Designing an antibody Fv against a polyketide cyclase

Target, a polyketide cyclase from Alphaproteobacteria: MSIIHKIDIDASKEAVFALYEDVKSWSLWDSETEAVHLAEGLRPGAEGWLKTRKGPKARIVVSEVVQGRSFTVLGLLPFCQMHFGHELESKGTRTTVTHWVRFTGPLAFLFRLMIGSGIDATLPNTLIGLKRASENTGAGA

Starting Fv, numbered sequentially along each chain (residues not marked VH or VL are the target's): VH: QVQLQQSDAELVKPGASVKISCKASGYTSDFYIIHWAKQKPEQGLEWIGYIITNYGVTKYNEKFKGKATLTADKSSSTAYMQLNSLTSEDSAVYFCKRGRRGHWGQGTTLTVSS VL: DIQMTQSPASLSVSVGETVTITCRASENIYGYLAWYQQKQGKSPQLLVYAASNLADGVPSRFSGSGSGTQYSLKINSLQSEDFGSYYCQHQLNLPLTFGGGTRLEIK

Modelled complex:
Amino acid sequence: MSIIHKIDIDASKEAVFALYEDVKSWSLWDSETEAVHLAEGLRPGAEGWLKTRKGPKARIVVSEVVQGRSFTVLGLLPFCQMHFGHELESKGTRTTVTHWVRFTGPLAFLFRLMIGSGIDATLPNTLIGLKRASENTGAGA
Amino acid sequence: QVQLQQSDAELVKPGASVKISCKASGYTSDFYIIHWAKQKPEQGLEWIGYIITNYGVTKYNEKFKGKATLTADKSSSTAYMQLNSLTSEDSAVYFCKRGRRGHWGQGTTLTVSS
Amino acid sequence: DIQMTQSPASLSVSVGETVTITCRASENIYGYLAWYQQKQGKSPQLLVYAASNLADGVPSRFSGSGSGTQYSLKINSLQSEDFGSYYCQHQLNLPLTFGGGTRLEIK
């Protein structure tokens, strides 16, 4: 039931995670994000919203964080939660980043059918943006 | 002003279950995140977990998985914590709290007495 | 799990003195630390979030500081209403563990 995409990034796990933690920068490197608000930052139980460029403003909750390694953000829909998972794994001097998406709730099946293929098509763009930003931010300086 | 009103103190026998309530008033939000904590005088505070009340989404401290179950009723703006298989170690004051920075309920004292 | 070691466990001081309570995390918590005050028989109240930000309505005689694994709560010119217990809590990742508490007693 999960949508999964991976990318290899020529940067440290710490450098990549720092971009995720700089929440206000998401709209700069993620072509799918227009704006984001998360006043408490990327921490468990933090509440906010995210506006995609092609969609409406959606409410979000950060459900889980393992510092430097992984985090999950929930996108909240009527009777459905979209889990946006993010995992980082060091491979020598490089980092493999996995984004996965899972739907839960009474209407999860319906929302997976309606919007799942659109998310599947756009996640690679988000990962490419992250790769470019991570490889261009001072990691080599 | 946000207020969280918790249910009254409970005196129960070992092996029983109890359900503690936490009713929110004064909120205008579409959803609530409610945290729960346990306090024993000698052992201080322990975080139990949280629930996103509109959605029933929960996260638990591993220590409390199987002991505590978090639920909520959106229509009454009430969150619940059920504690199962009670022992004297479960005797404590239990608090609910709105979000990471919000107000705490007044506490519910649970006494498990054999 | 991240353990929070709080010291001292108790402290007796006079009104007007300056108090410092410390909290040590078992690993770097990157400034994600809250401080709470709990008066006898009451629920905790937030004093400081994100290590150094005062919550709304908290008197300026309270201040939080620290980074990495070492954090402090300072109370300047202690007042009689400051009597009670103080707890730190890290807010980095789950579980959100508390320190053991500091009981502040007025001489």
């Amino acid at each position: 039931m999960s949508i999964i995409h991976k990318i290899d990034i020529d940067a440290s796990k710490e450098a990549v995670f720092a971009l995720y933690e700089d929440v206000k920068s998401w709209s700069l490197w993620d072509s799918e994000t227009e704006a984001v608000h998360l006043a408490e930052g990327l921490r468990p139980g933090a509440e906010g919203w995210l506006k995609t460029r092609k969609g409406p403003k959606a409410r979000i909750v950060v459900s889980e964080v393992v510092q430097g390694r992984s985090f999950t953000v929930l996108g909240l829909l009527p009777f459905c939660q979209m889990h946006f998972g993010h995992e980082l794994e060091s491979k020598g001097t490089r980092t493999t980043v996995t984004h996965w998406v899972r739907f839960t709730g009474p209407l999860a099946f319906l929302f997976r059918l309606m919007i799942g293929s659109g998310i599947d098509a756009t996640l690679p763009n988000t990962l490419i943006g992250l790769k470019r930003a991570s490889e261009n931010t001072g990691a080599g300086a | 002003q946000v207020q969280l009103q918790q249910s009254d103190a409970e005196l129960v026998k070992p092996g029983a279950s109890v359900k503690i309530s936490c009713k929110a008033s004064g909120y205008t939000s579409d959803f609530y995140i409610i945290h729960w904590a346990k306090q024993k005088p000698e052992q201080g505070l322990e975080w139990i977990g949280y629930i996103i009340t509109n959605y029933g989404v929960t996260k638990y401290n591993e220590k409390f998985k199987g002991k505590a179950t978090l639920t909520a009723d959106k229509s009454s703006s009430t969150a619940y914590m059920q504690l199962n298989s009670l022992t004297s170690e479960d005797s404590a004051v239990y608090f609910c709290k709105r979000g990471r920075r919000g107000h705490w309920g007044q506490g519910t004292t649970l006494t498990v007495s054999s | 799990d991240i353990q929070m070691t709080q010291s001292p466990a108790s402290l007796s001081v006079s009104v007007g003195e300056t108090v410092t309570i410390t909290c040590r995390a078992s690993e770097n918590i990157y400034g994600y630390l809250a401080w709470y005050q709990q008066k006898q028989g009451k629920s905790p109240q937030l004093l400081v979030y994100a290590a150094s930000n005062l919550a709304d309505g908290v008197p300026s005689r309270f201040s939080g500081s620290g980074s990495g694994t070492q954090y402090s709560l300072k109370i300047n010119s202690l007042q009689s209403e400051d009597f009670g217990s103080y707890y730190c809590q890290h807010q980095l990742n789950l579980p959100l563990t508390f320190g053991g508490g500091t009981r502040l007693e007025i001489k």

All structures and binding effects here are computed predictions, not measurements.

1. How would you characterise swapping VH Arg100 to Leu and VL Leu96 to Phe? In CDR-H3, VH Arg100 salt-bridges Glu40, hydrogen-bonds to the Pro44 backbone and touches Arg43 and Gly45; VL Leu96, in CDR-L3, makes no steady contact. Prediction: Favourable; binding improves, and this candidate becomes the current lead. VH Leu100 lies against Glu40, Gly45 and Ala46, and VL Phe96 reaches Pro44. Nonpolar packing may outweigh the Glu40 salt bridges lost by VH Arg100 and VH Arg101.

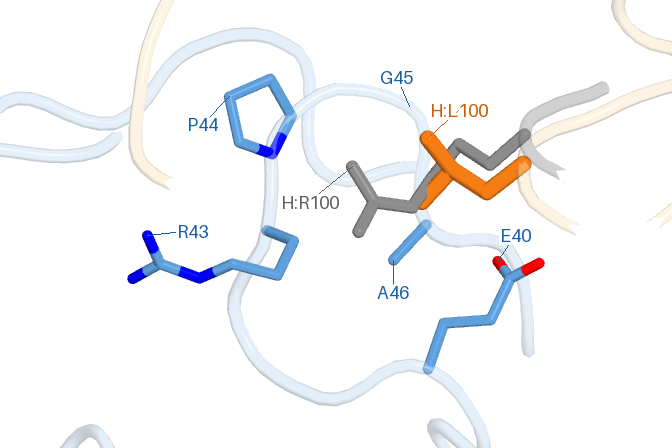
VH Arg100 to Leu beside Glu40 and Arg43 to Ala46, with the old side chain gray, the new one orange and the target blue. In every panel, a dashed line is a polar contact in that particular model; the description keeps to bonds found in a majority of the models.

2. Does swapping VH Tyr55 to Ser and VH Leu100 back to Arg leave binding intact? VH Tyr55, in CDR-H2, touches Leu76 and Gln81 and hydrogen-bonds to the Leu77 backbone; VH Leu100 covers Glu40, Gly45 and Ala46. Prediction: No, binding is badly impaired. No reliable complex emerges. The starting design accommodates VH Arg100, so suspicion falls on losing the tyrosine.

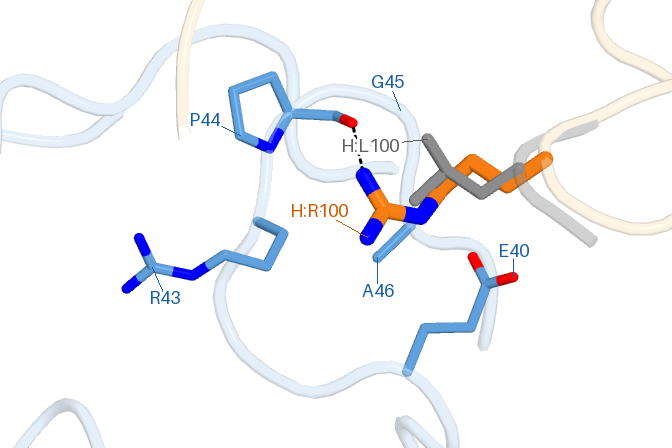
VH Leu100 to Arg near Glu40, Arg43, Pro44, Gly45 and Ala46.

3. True or false: swapping VL Leu92 to Tyr and VL Phe96 to Val boosts affinity? These CDR-L3 residues rest on Gln67 and Pro44, respectively. Prediction: False; affinity drops sharply. VL Tyr92 still meets Gln67, but VL Val96 loses Pro44, and VH Tyr50 loses its hydrogen bond to the Ser63 backbone. Valine may be too short to replace the ring.

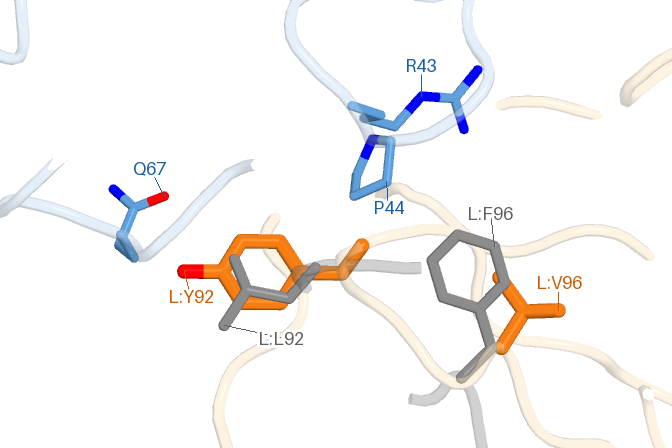
VL Leu92 to Tyr and VL Phe96 to Val, with Arg43, Pro44 and Gln67.

4. Does swapping VH Tyr55 to Asn and VL Leu94 to Phe help or hurt? VH Tyr55 engages Leu76, Leu77 and Gln81, while VL Leu94, in CDR-L3, touches Pro44. Prediction: It hurts greatly. The Fv's placement is too uncertain to assign contacts. Asparagine may cover Leu76 poorly, or phenylalanine may crowd Pro44.

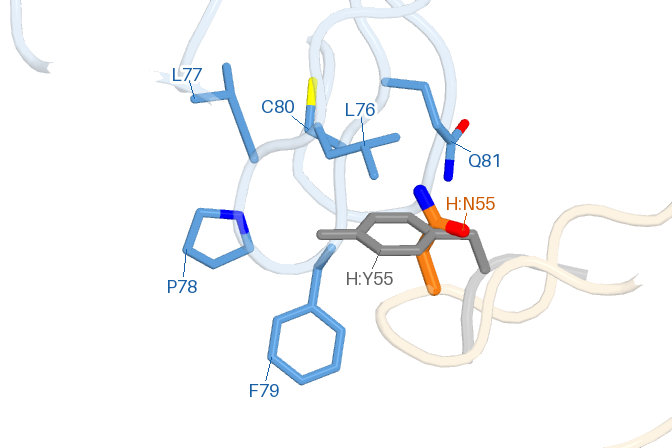
VH Tyr55 to Asn beside the stretch from Leu76 to Gln81.

5. What happens to affinity on swapping VH Phe31 to Tyr and VH Arg101 to Leu? VH Phe31, in CDR-H1, covers the strand residues Arg59, Val61 and Leu76; VH Arg101, in CDR-H3, touches Glu40 and hydrogen-bonds to the Ala39 backbone. Prediction: Affinity falls steeply. VH Tyr31 keeps the same partners, while VH Leu101 retains only Glu40. Losing a charged hydrogen-bond donor beside that acidic loop is a plausible cause.

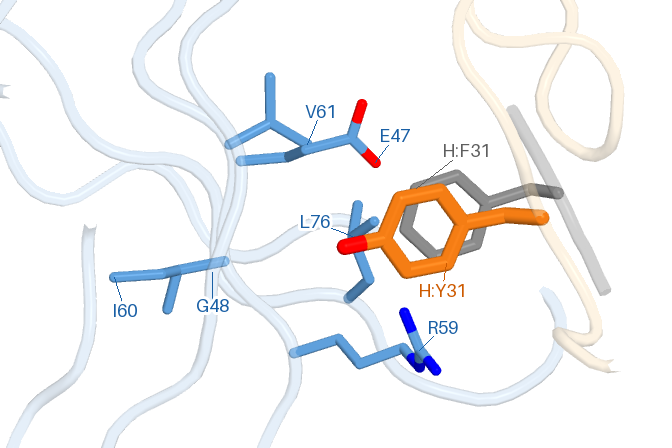
VH Phe31 to Tyr among Glu47, Arg59, Val61 and Leu76.

6. Suppose VH Tyr50 goes to Trp and VL Asn93 to Gln: is that an upgrade? VH Tyr50, in CDR-H2, touches Gly45 and hydrogen-bonds to the Ser63 backbone; VL Asn93, in CDR-L3, grazes Pro44 and Val65. Prediction: Yes, an upgrade in binding, and the current lead now carries both swaps. VH Trp50 lies across Gly45 and Ser63 without that bond, VL Gln93 stays peripheral, and VH Asp30 loses its salt bridge to Arg59. The broad ring may suit the flat surface at glycine, though neither swap is tested alone.

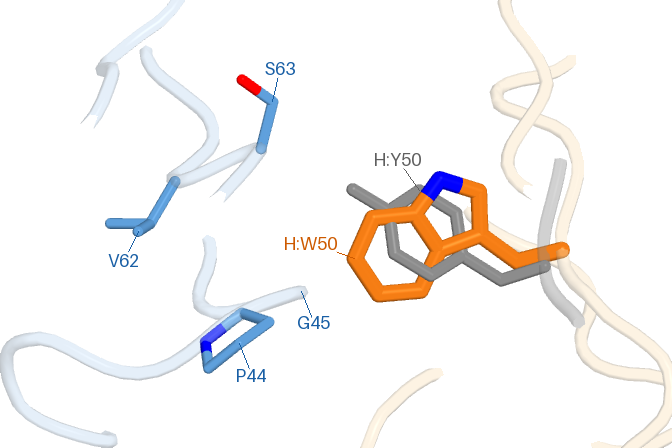
VH Tyr50 to Trp with Pro44, Gly45, Val62 and Ser63.

7. How would you characterise swapping VH Phe31 to Tyr and VH Ile33 to Val? In CDR-H1, the former covers Arg59, Val61 and Leu76, the latter Gly45, Glu47 and Val61. Prediction: Neutral; binding is about the same, so the current lead stays. VH Tyr31 adds Glu47 and hydrogen bonds to the Gly48 and Ile60 backbones. VH Val33 loses Gly45 but bonds to Glu47 through its own backbone. Gains and losses may cancel, and tolerance of VH Tyr31 further implicates VH Leu101 in candidate 5.

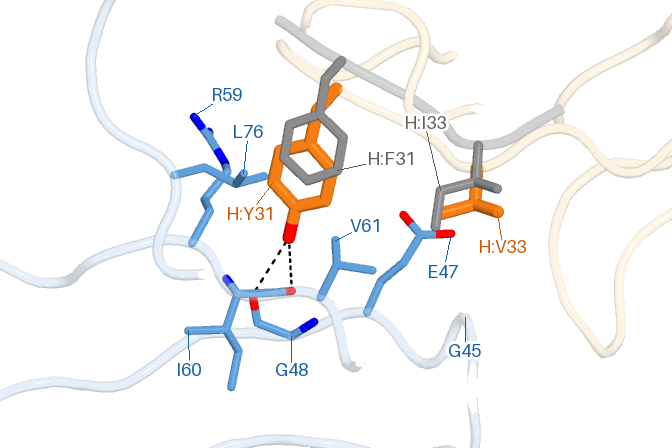
VH Phe31 to Tyr and VH Ile33 to Val, with Gly45, Glu47, Gly48, Arg59 to Val61 and Leu76.

8. Does swapping VH Tyr55 to Gly and VH Arg101 to Trp leave binding intact? VH Tyr55 engages Leu76, Leu77 and Gln81; VH Arg101 meets Ala39 and Glu40, close to the like-charged Arg43. Prediction: No, it impairs binding. VH Gly55 only brushes Gln81, and VH Trp101 touches Glu40 without bonding to Ala39. Lost packing and backbone hydrogen bonds probably outweigh any relief of repulsion.

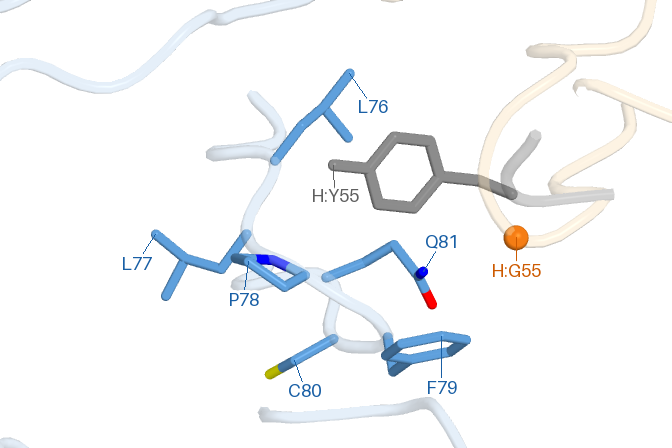
VH Tyr55 to Gly alongside Leu76 through Gln81.

9. True or false: swapping VH Arg101 to Pro and VL Tyr32 to Phe raises affinity? VH Arg101 holds Ala39 and Glu40; VL Tyr32, in CDR-L1, touches Arg43 and hydrogen-bonds to Glu21 on a helix. Prediction: False; affinity goes far down. VH Pro101 has no steady partner, and VL Phe32 meets Gly41 and Arg43 but cannot bond to Glu21. Both lost polar links may matter, and proline could distort CDR-H3.

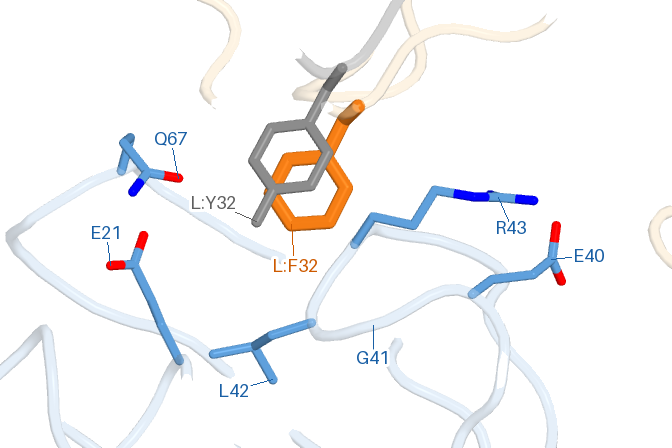
VL Tyr32 to Phe near Glu21 and Glu40 to Arg43.

10. Does swapping VH Ile33 to Asn and VH Lys59 to Tyr help or hurt? VH Ile33 touches Gly45, Glu47 and Val61; VH Lys59, in CDR-H2, touches Ser63 and salt-bridges Glu64. Prediction: Neither; binding barely changes, and the current lead stands. VH Asn33 hydrogen-bonds to Glu47, VH Tyr59 keeps only Ser63, and VH Tyr32 takes over Arg59 and Leu76 from VH Phe31. The new bond may offset the lost packing and salt bridge.

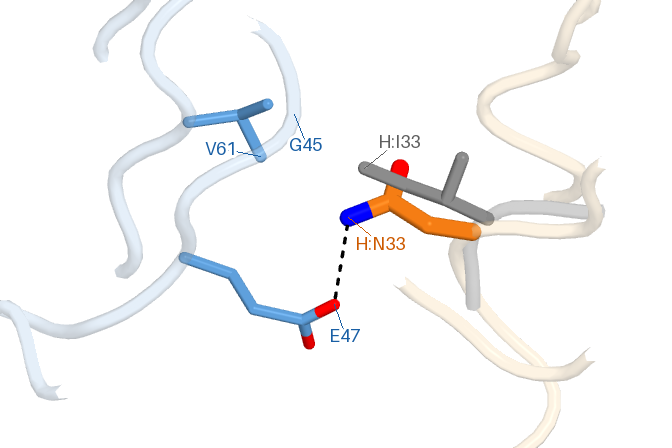
VH Ile33 to Asn with Gly45, Glu47 and Val61.

11. What happens to affinity on swapping VH Phe31 to Trp and VH Arg98 to His? VH Phe31 covers Arg59, Val61 and Leu76; VH Arg98, in CDR-H3, salt-bridges Glu47. Prediction: Affinity holds roughly steady, and neither swap is kept. VH His98 loses Glu47, which VH Trp31 now touches. Restored salt bridges, from VH Asp30 to Arg59 and VH Arg101 to Glu40, may compensate, although the Ala39 bond goes.

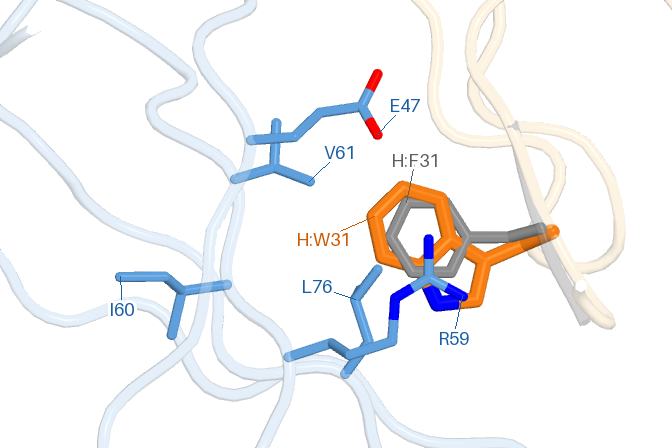
VH Phe31 to Trp among Glu47, Arg59, Ile60, Val61 and Leu76.

12. Suppose VH Ile52 goes to Phe and VH Arg98 to Lys: is that an upgrade? VH Ile52, in CDR-H2, rests on Val61, and VH Arg98 pairs with Glu47. Prediction: No, a major downgrade in binding. VH Phe52 adds Leu76, but VH Ile33 loses Val61, VH Tyr55 loses packing against Leu77, and VH Lys98 has no steady contact. Since candidate 11 tolerates losing the Glu47 salt bridge, crowding by the new ring seems the likelier cause.

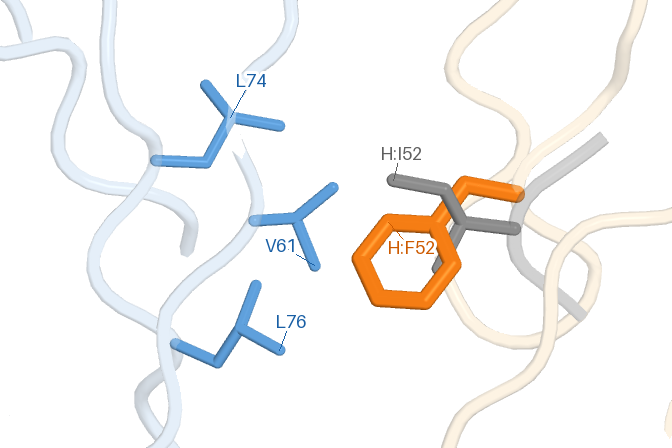
VH Ile52 to Phe near Val61, Leu74 and Leu76.

13. How would you characterise swapping VH Tyr32 to Phe? This CDR-H1 tyrosine has no steady target contact. Prediction: Favourable; binding improves, and the swap joins the current lead. VH Phe32 settles against Glu47, Arg59, Val61 and Leu76, while VH Phe31 gives up Arg59 and Leu76. Without a hydroxyl to bury, the ring probably suits this partly nonpolar patch better.

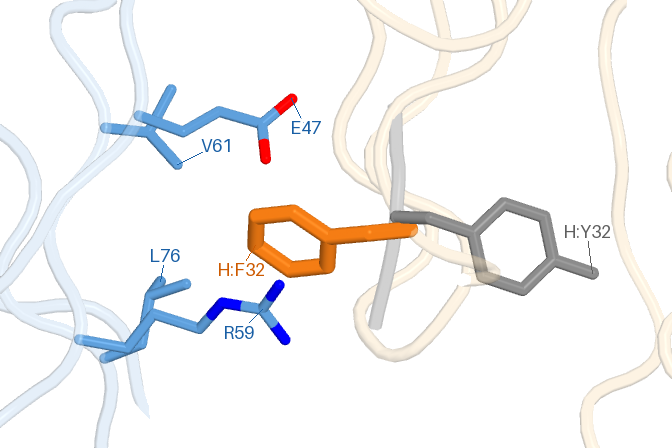
VH Tyr32 to Phe with Glu47, Arg59, Val61 and Leu76.

14. Does swapping VH Phe32 to Leu and VL Tyr32 to Arg leave binding intact? VH Phe32 covers Glu47, Arg59, Val61 and Leu76; VL Tyr32 touches Arg43. Prediction: Yes, essentially untouched, so the current lead remains. VH Leu32 disengages, but VH Phe31 steps onto Glu47, Arg59 and Val61, and VL Arg32 salt-bridges Glu21. These gains may balance that loss and the broken hydrogen bonds to Ala39 and Arg43.

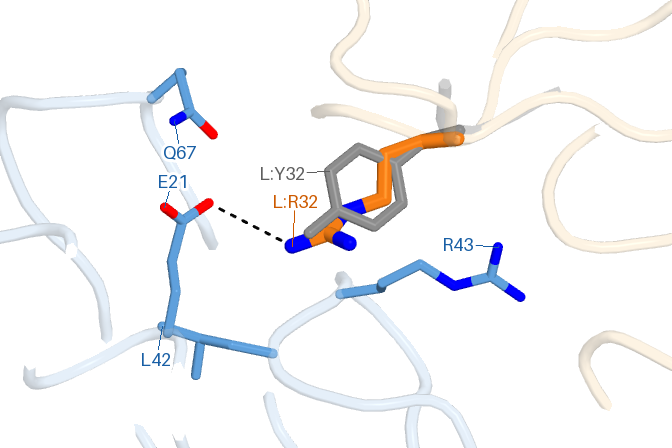
VL Tyr32 to Arg near Glu21, Leu42, Arg43 and Gln67.

Candidate 13 is the overall best, with a confidently modelled interface and far better predicted binding than the start. It carries VH Phe32, VH Trp50, VH Leu100, VL Gln93 and VL Phe96.

Final sequence: VH: QVQLQQSDAELVKPGASVKISCKASGYTSDFFIIHWAKQKPEQGLEWIGWIITNYGVTKYNEKFKGKATLTADKSSSTAYMQLNSLTSEDSAVYFCKRGLRGHWGQGTTLTVSS VL: DIQMTQSPASLSVSVGETVTITCRASENIYGYLAWYQQKQGKSPQLLVYAASNLADGVPSRFSGSGSGTQYSLKINSLQSEDFGSYYCQHQLQLPFTFGGGTRLEIK

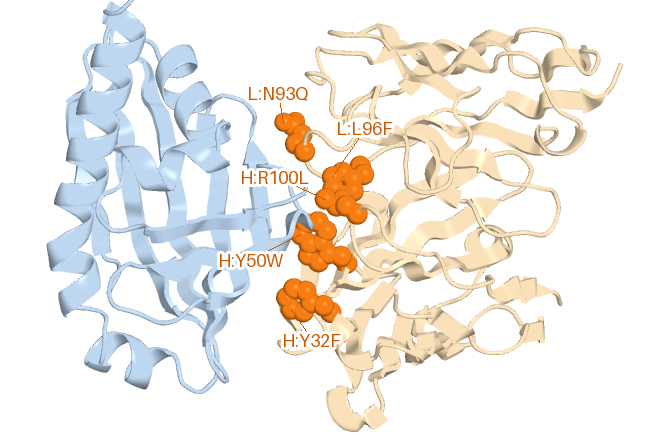
The final complex, target pale blue and binder pale orange, with side chains that differ from the start as orange spheres.

What does this target want? The predictions favor an aromatic ring over Glu47, Arg59, Val61 and Leu76, supplied by VH Phe32 or alternatively VH Phe31, with compact VH Ile52 on Val61. Around Pro44 and Gly45 they favor hydrophobic packing from VH Trp50, VH Leu100, VL Leu94 and VL Phe96. They also favor keeping VH Tyr55 against Leu76, Leu77 and Gln81, and VH Arg101 beside Ala39 and Glu40. The salt bridges from VH Lys59 and VH Arg98 appear replaceable. Small residues at VH 55 or VL 96, Phe at VH 52 and nonpolar replacements for VH Arg101 look best avoided, though each of those predicted losses comes from a paired swap.